Scientist: How does the starting design, a 73-residue minibinder, sit on its target, a bacterial Holliday junction resolvase?

Target: MPSRASRKGYSGEREVVNMLRELGWKAKRAFGSDGRSMGTYSDVDIKAKKGDLEILVQVKRRKRFALYKFFKNSDVVAIRADHKPWLYVLTEEMWKSVSHLIKK

Starting binder: MEYTMKLKIDLDGVPVEISNEFPEDTPKKEAKRSLMGEAMANAALFLKRAKGDPEAKAVAKRFLDKVQEALKQ

Colleague: Binder helix 1 lies across target V76, Y88, M94, W95 and V98, and helix 2 reaches target L101. The binder's strands meet the target loop at H83 to W86. All structures and binding changes here are computed predictions, not measurements.

Scientist: What about S to N at position 34? In binder helix 1, S34 only grazes target W86.

Colleague: Predicted affinity is much higher, making this mutant the best design so far. N34 lightly touches target P85, W86 and L87. Its longer amide may fit that edge better, though such faint contacts hardly explain the gain.

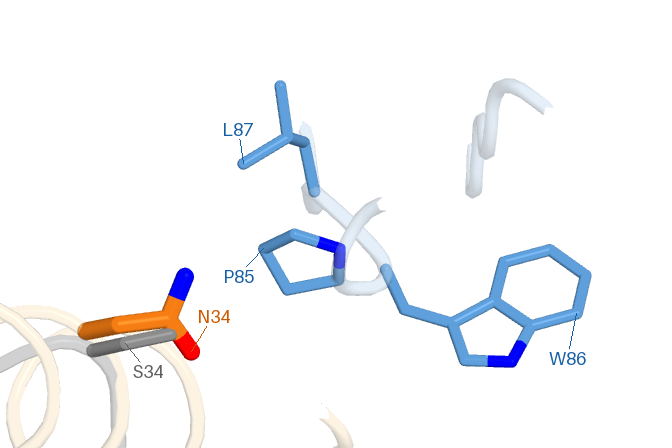
S to N at position 34 beside P85, W86 and L87, with the old side chain gray, the new orange and target residues blue. Here and below, any dashes link polar atoms that lie close in one sampled model; the discussion ignores those that don't recur across predictions.

Scientist: Keeping N34, what does A to V at position 60 do? This helix 2 alanine brushes target L101.

Colleague: It is predicted to impair binding. Valine packs against L101, and binder A43 and L64 gain target V98, but binder R33 loses target L56. The extra bulk may shift the helices.

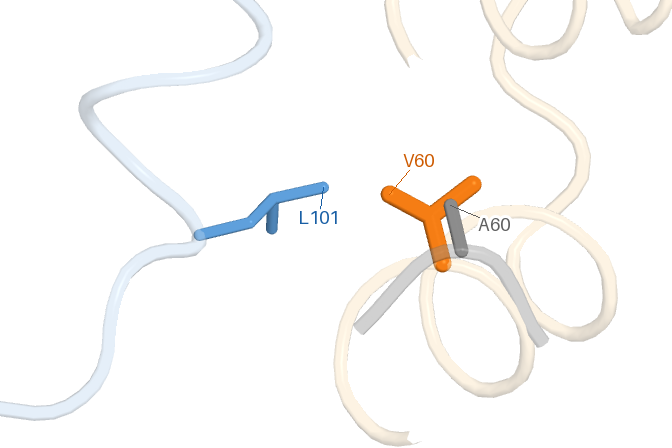
A to V at position 60, with target L101.

Scientist: And E to R at position 38, where the helix 1 glutamate rests on target Y88?

Colleague: Predicted affinity is much lower, although arginine keeps the packing and adds a hydrogen bond to Y88. The contacts don't explain it; the reversed charge may be unwelcome.

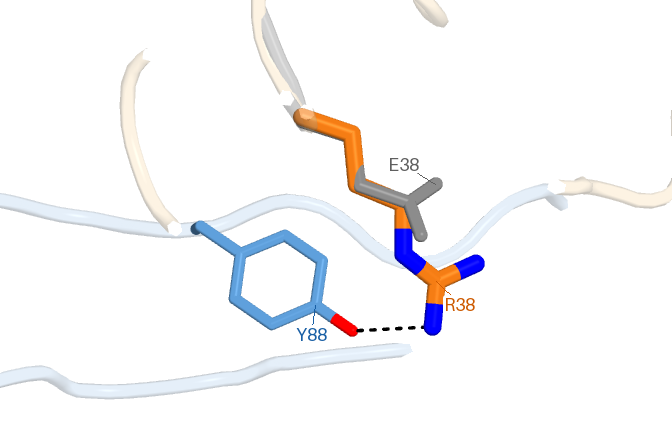
E to R at position 38, with target Y88.

Scientist: Binder A50, in helix 1, has no steady target contact. What about A to Q at position 50?

Colleague: Predicted affinity is about the same. Glutamine finds no lasting partner either, probably explaining the indifference, and A50 stays.

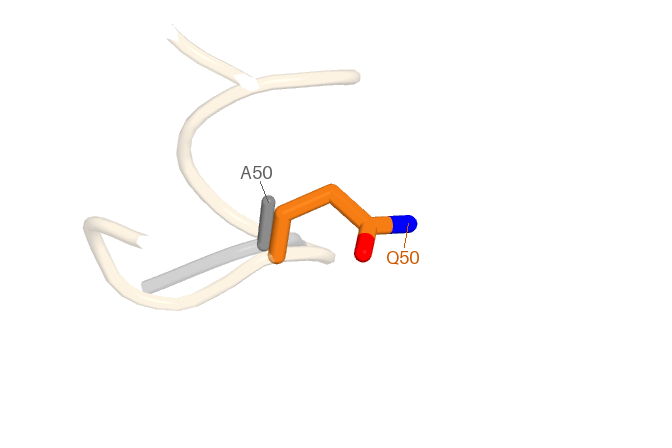
A to Q at position 50, with no target residue close enough to draw.

Scientist: How does L to R at position 45 fare? The leucine, in helix 1, packs against target D75, V76 and M94.

Colleague: The change is predicted to impair binding severely, and the mutant cannot be placed reliably on the target. A charge likely suits the greasy V76 and M94 poorly.

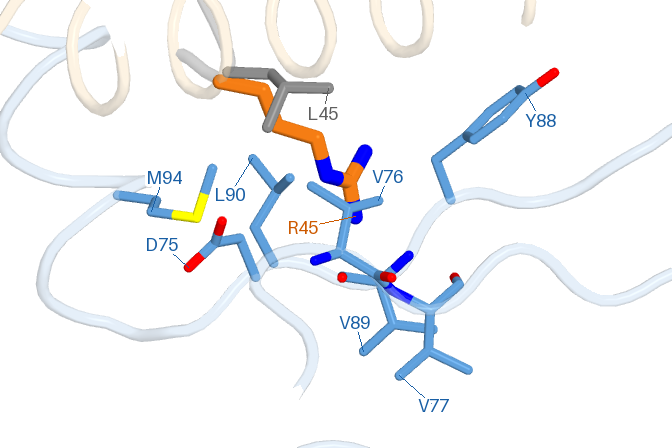
L to R at position 45, laid onto the earlier pose, with target residues including D75, V76 and M94.

Scientist: What about N to A at position 34, where asparagine skims target P85, W86 and L87?

Colleague: Predicted affinity is lower. Alanine makes no steady contact, and binder R33 loses target L56. Like serine, it may be too short.

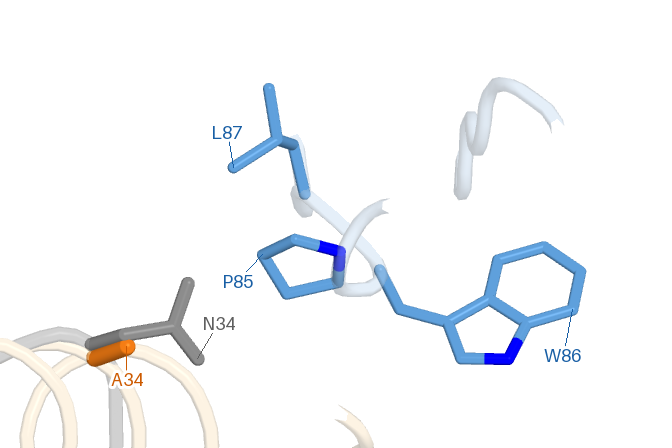
N to A at position 34, with target P85, W86 and L87.

Scientist: In helix 1, binder M40 nestles against target W95, V98 and I102. What happens with M to I at position 40?

Colleague: That mutant has much lower predicted affinity. Isoleucine keeps W95 and V98 but misses I102, and binder R33 loses target L56. Methionine's flexible length probably reaches where a branched chain cannot.

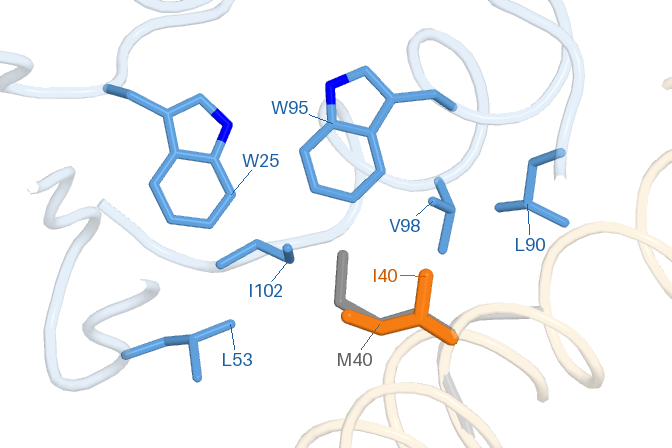
M to I at position 40, with target residues including W95, V98 and I102.

Scientist: And R to N at position 33, the helix 1 arginine lying on target L56?

Colleague: Predicted affinity is far lower. Asparagine merely grazes target E54, and binder L47 loses target L101. Arginine's long carbon stretch likely supplies packing that a short amide lacks.

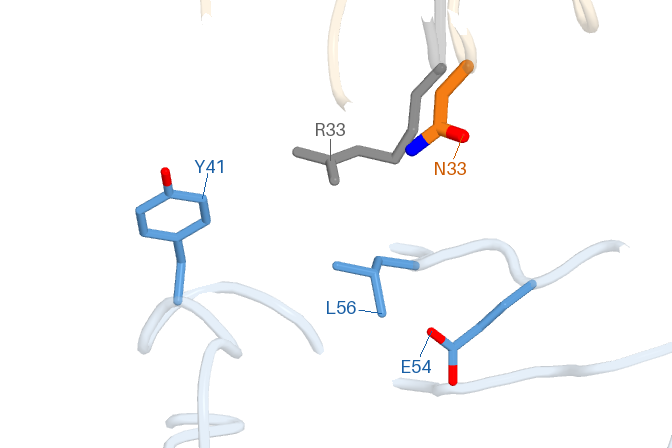
R to N at position 33, with target Y41, E54 and L56.

Scientist: Binder P23, in strand 2, lightly touches target H83, K84 and P85. What about P to Y at position 23?

Colleague: It is predicted to impair binding greatly. Tyrosine brushes only H83, and binder R33 loses target L56. Proline's rigidity may shape the backbone beside this loop.

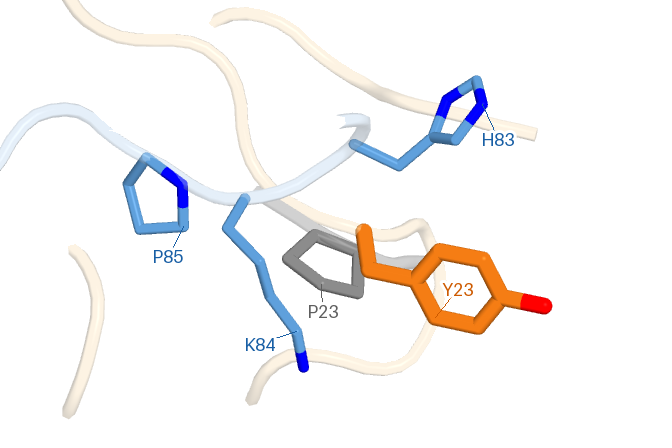
P to Y at position 23, with target H83, K84 and P85.

Scientist: What does K to Y at position 48 do? This helix 1 lysine packs on target D75 and forms a salt bridge with it.

Colleague: Predicted affinity is much lower. Tyrosine packs against D75 and M94, which apparently cannot replace the charge pairing.

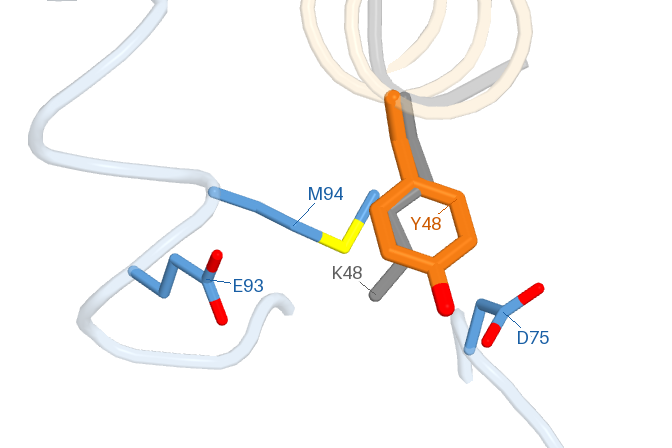
K to Y at position 48, with target D75, E93 and M94.

Scientist: And K to I at position 48, beside that same aspartate?

Colleague: This too is predicted to impair binding sharply. Isoleucine touches target D75 and M94 without a salt bridge, and binder L45 loses M94. The missing charge is the likely common cause.

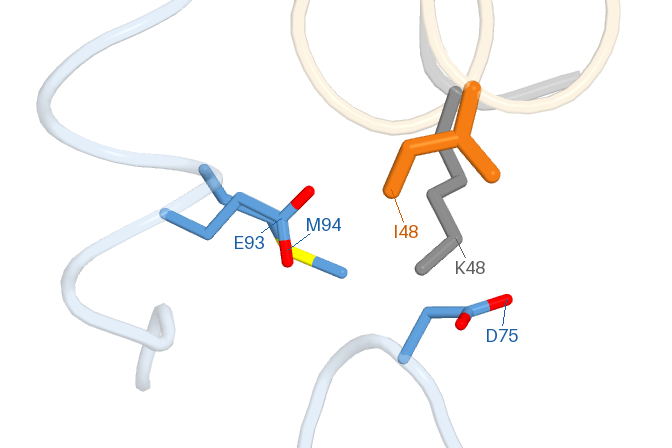
K to I at position 48, with target D75, E93 and M94.

Scientist: In strand 2, binder N20 packs on target P85 and W86 and hydrogen-bonds to the W86 backbone. What about N to K at position 20?

Colleague: Predicted affinity is far lower, and no dependable binding arrangement emerges. A long, charged lysine probably cannot reproduce the compact amide's fit.

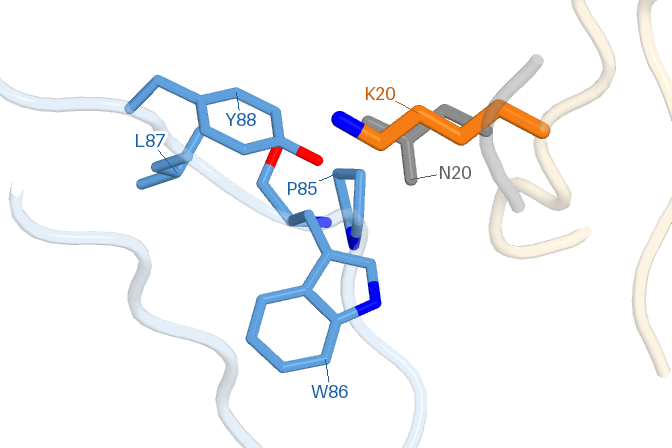
N to K at position 20, laid onto the earlier pose, with target P85, W86, L87 and Y88.

Scientist: How about N to Q at position 20, against the same loop?

Colleague: The change is predicted to impair binding heavily. Glutamine keeps the W86 hydrogen bond and packing but loses P85. Binder E2, E21 and R33 also lose contacts with target H83, R80 and L56, respectively. One extra carbon seems to disturb the spacing.

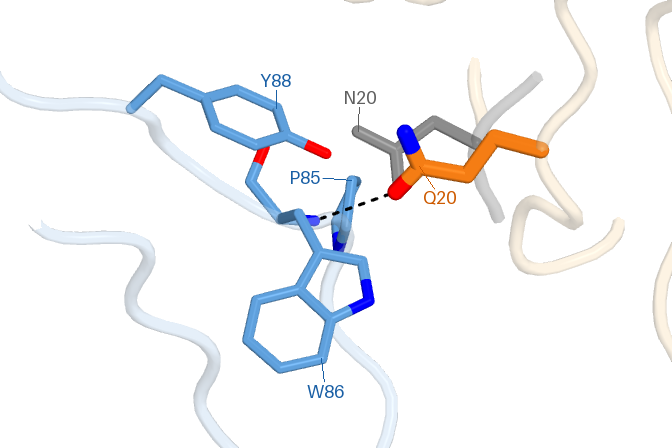
N to Q at position 20, with target P85, W86 and Y88.

Scientist: Next door, binder E21 forms a salt bridge with target R80. What does E to Y at position 21 do?

Colleague: It leaves predicted affinity much lower. Tyrosine settles on target W86 instead, and binder E2 stops packing on target H83. The lost charge pair presumably outweighs the aromatic contact.

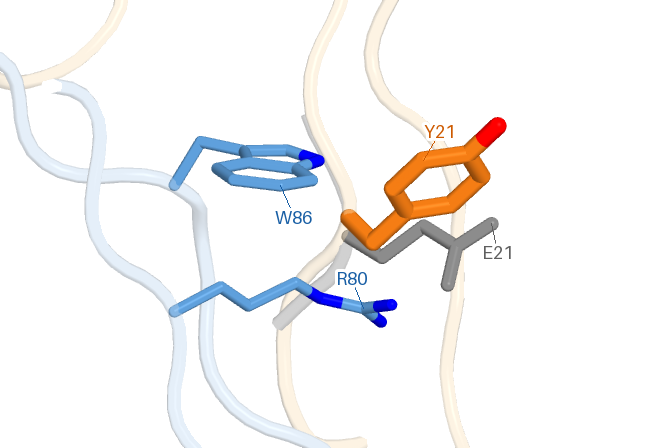
E to Y at position 21, with target R80 and W86.

Scientist: And A to V at position 44, where the helix 1 alanine sits against target M94 and V98?

Colleague: Predicted affinity is lower. Valine touches target V76, L90 and M94, while binder L45 loses V76 and M94. It appears to crowd out its neighbor.

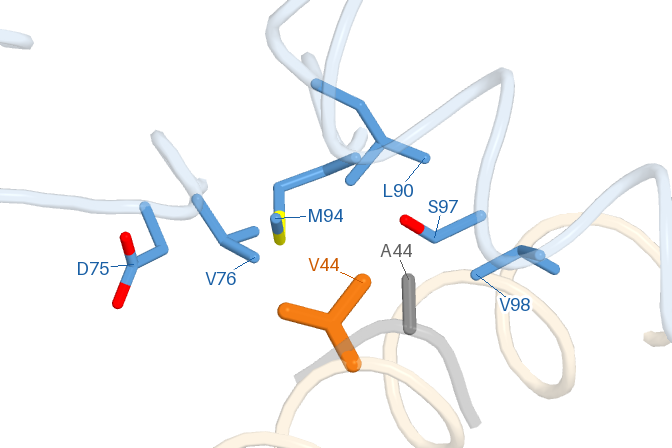
A to V at position 44, with target residues including V76, L90, M94 and V98.

Scientist: Binder E2, in strand 1, now pairs with target R80 and packs on H83. What about E to Q at position 2?

Colleague: Predicted binding is essentially unchanged, so E2 stays. Glutamine keeps the packing and hydrogen-bonds to the H83 backbone, perhaps offsetting the lost salt bridge.

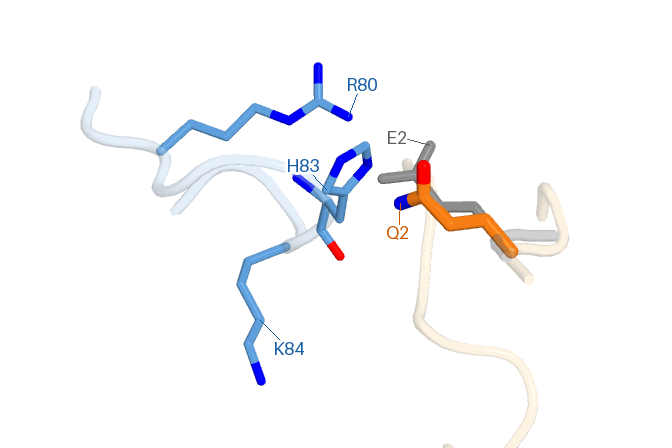
E to Q at position 2, with target R80, H83 and K84.

Scientist: What about K to L at position 48, the partner of target D75?

Colleague: Predicted affinity is much lower. Leucine still touches D75 but, like tyrosine and isoleucine, is uncharged, suggesting again that the salt bridge matters.

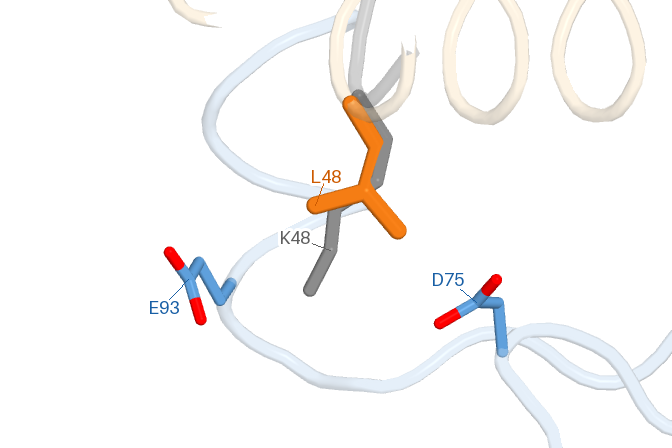
K to L at position 48, with target D75 and E93.

Scientist: In helix 2, binder L64 leans on target L101. How does L to F at position 64 fare?

Colleague: It is predicted to impair binding. The ring packs on target L53 and I102 instead, while binder M40 loses I102 and binder R33 loses target L56. Phenylalanine may intrude on methionine's space.

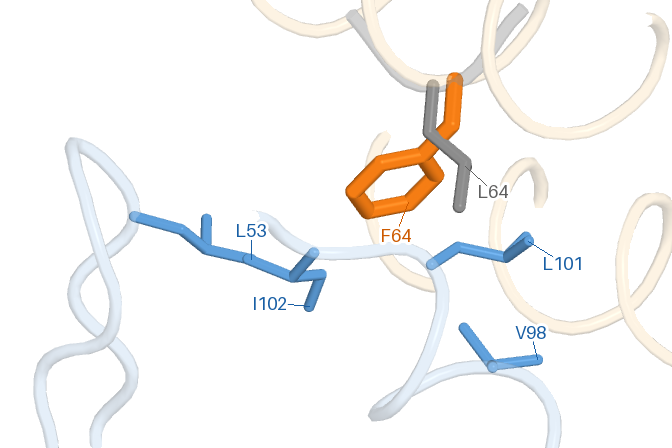
L to F at position 64, with target L53, V98, L101 and I102.

Scientist: And L to V at position 47? That helix 1 leucine packs against target S97 and L101.

Colleague: The change is predicted to improve binding, and this mutant becomes the best design so far. Valine only brushes both residues, and binder A44 loses target M94. These contacts don't explain the gain, though a smaller side chain might ease crowding.

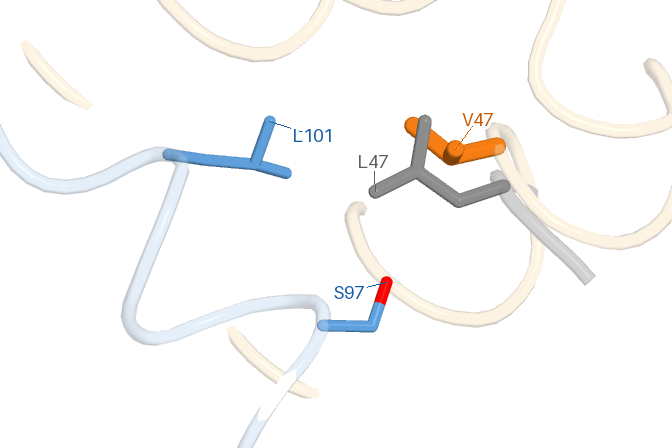
L to V at position 47, with target S97 and L101.

Scientist: Which design is best overall?

Colleague: The one carrying N34 and V47, with much higher predicted affinity than the start. In its modelled complex, binder N34 hydrogen-bonds to the target W86 backbone, and binder D65 and K72 form salt bridges with target K103 and D52.

Final binder: MEYTMKLKIDLDGVPVEISNEFPEDTPKKEAKRNLMGEAMANAALFVKRAKGDPEAKAVAKRFLDKVQEALKQ

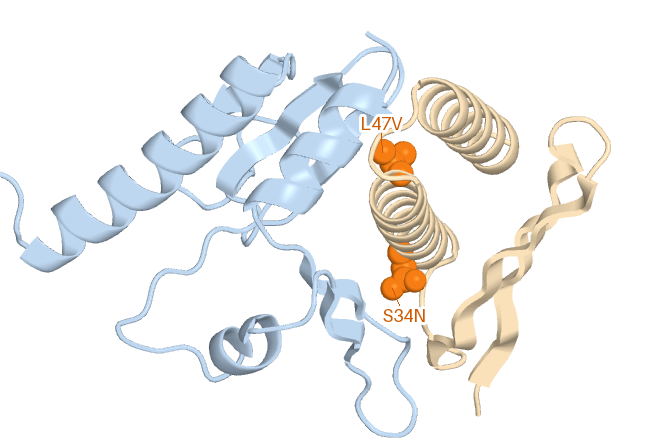
The final complex, target pale blue and binder pale orange, with side chains that differ from the start as orange spheres.

Scientist: So what does this target want from a binder?

Colleague: The predictions favor hydrophobic side chains sized to its helical patch: binder M40 against target W95, V98 and I102, binder L45 against V76 and M94, and binder L64 against L101. Nearby, they prefer small residues, alanine at 44 and 60 and valine at 47.

They also favor asparagines at 20 and 34 for the target W86 backbone, proline at 23, and binder R33 along target L56. Binder K48 and E21 should keep their charges for target D75 and R80, and glutamate beats arginine at 38. Positions 2 and 50 tolerate glutamine. The things to avoid are charge at 45, a longer side chain at 20, extra bulk around the hydrophobic patch, and trading the salt bridges at 21 and 48 for packing.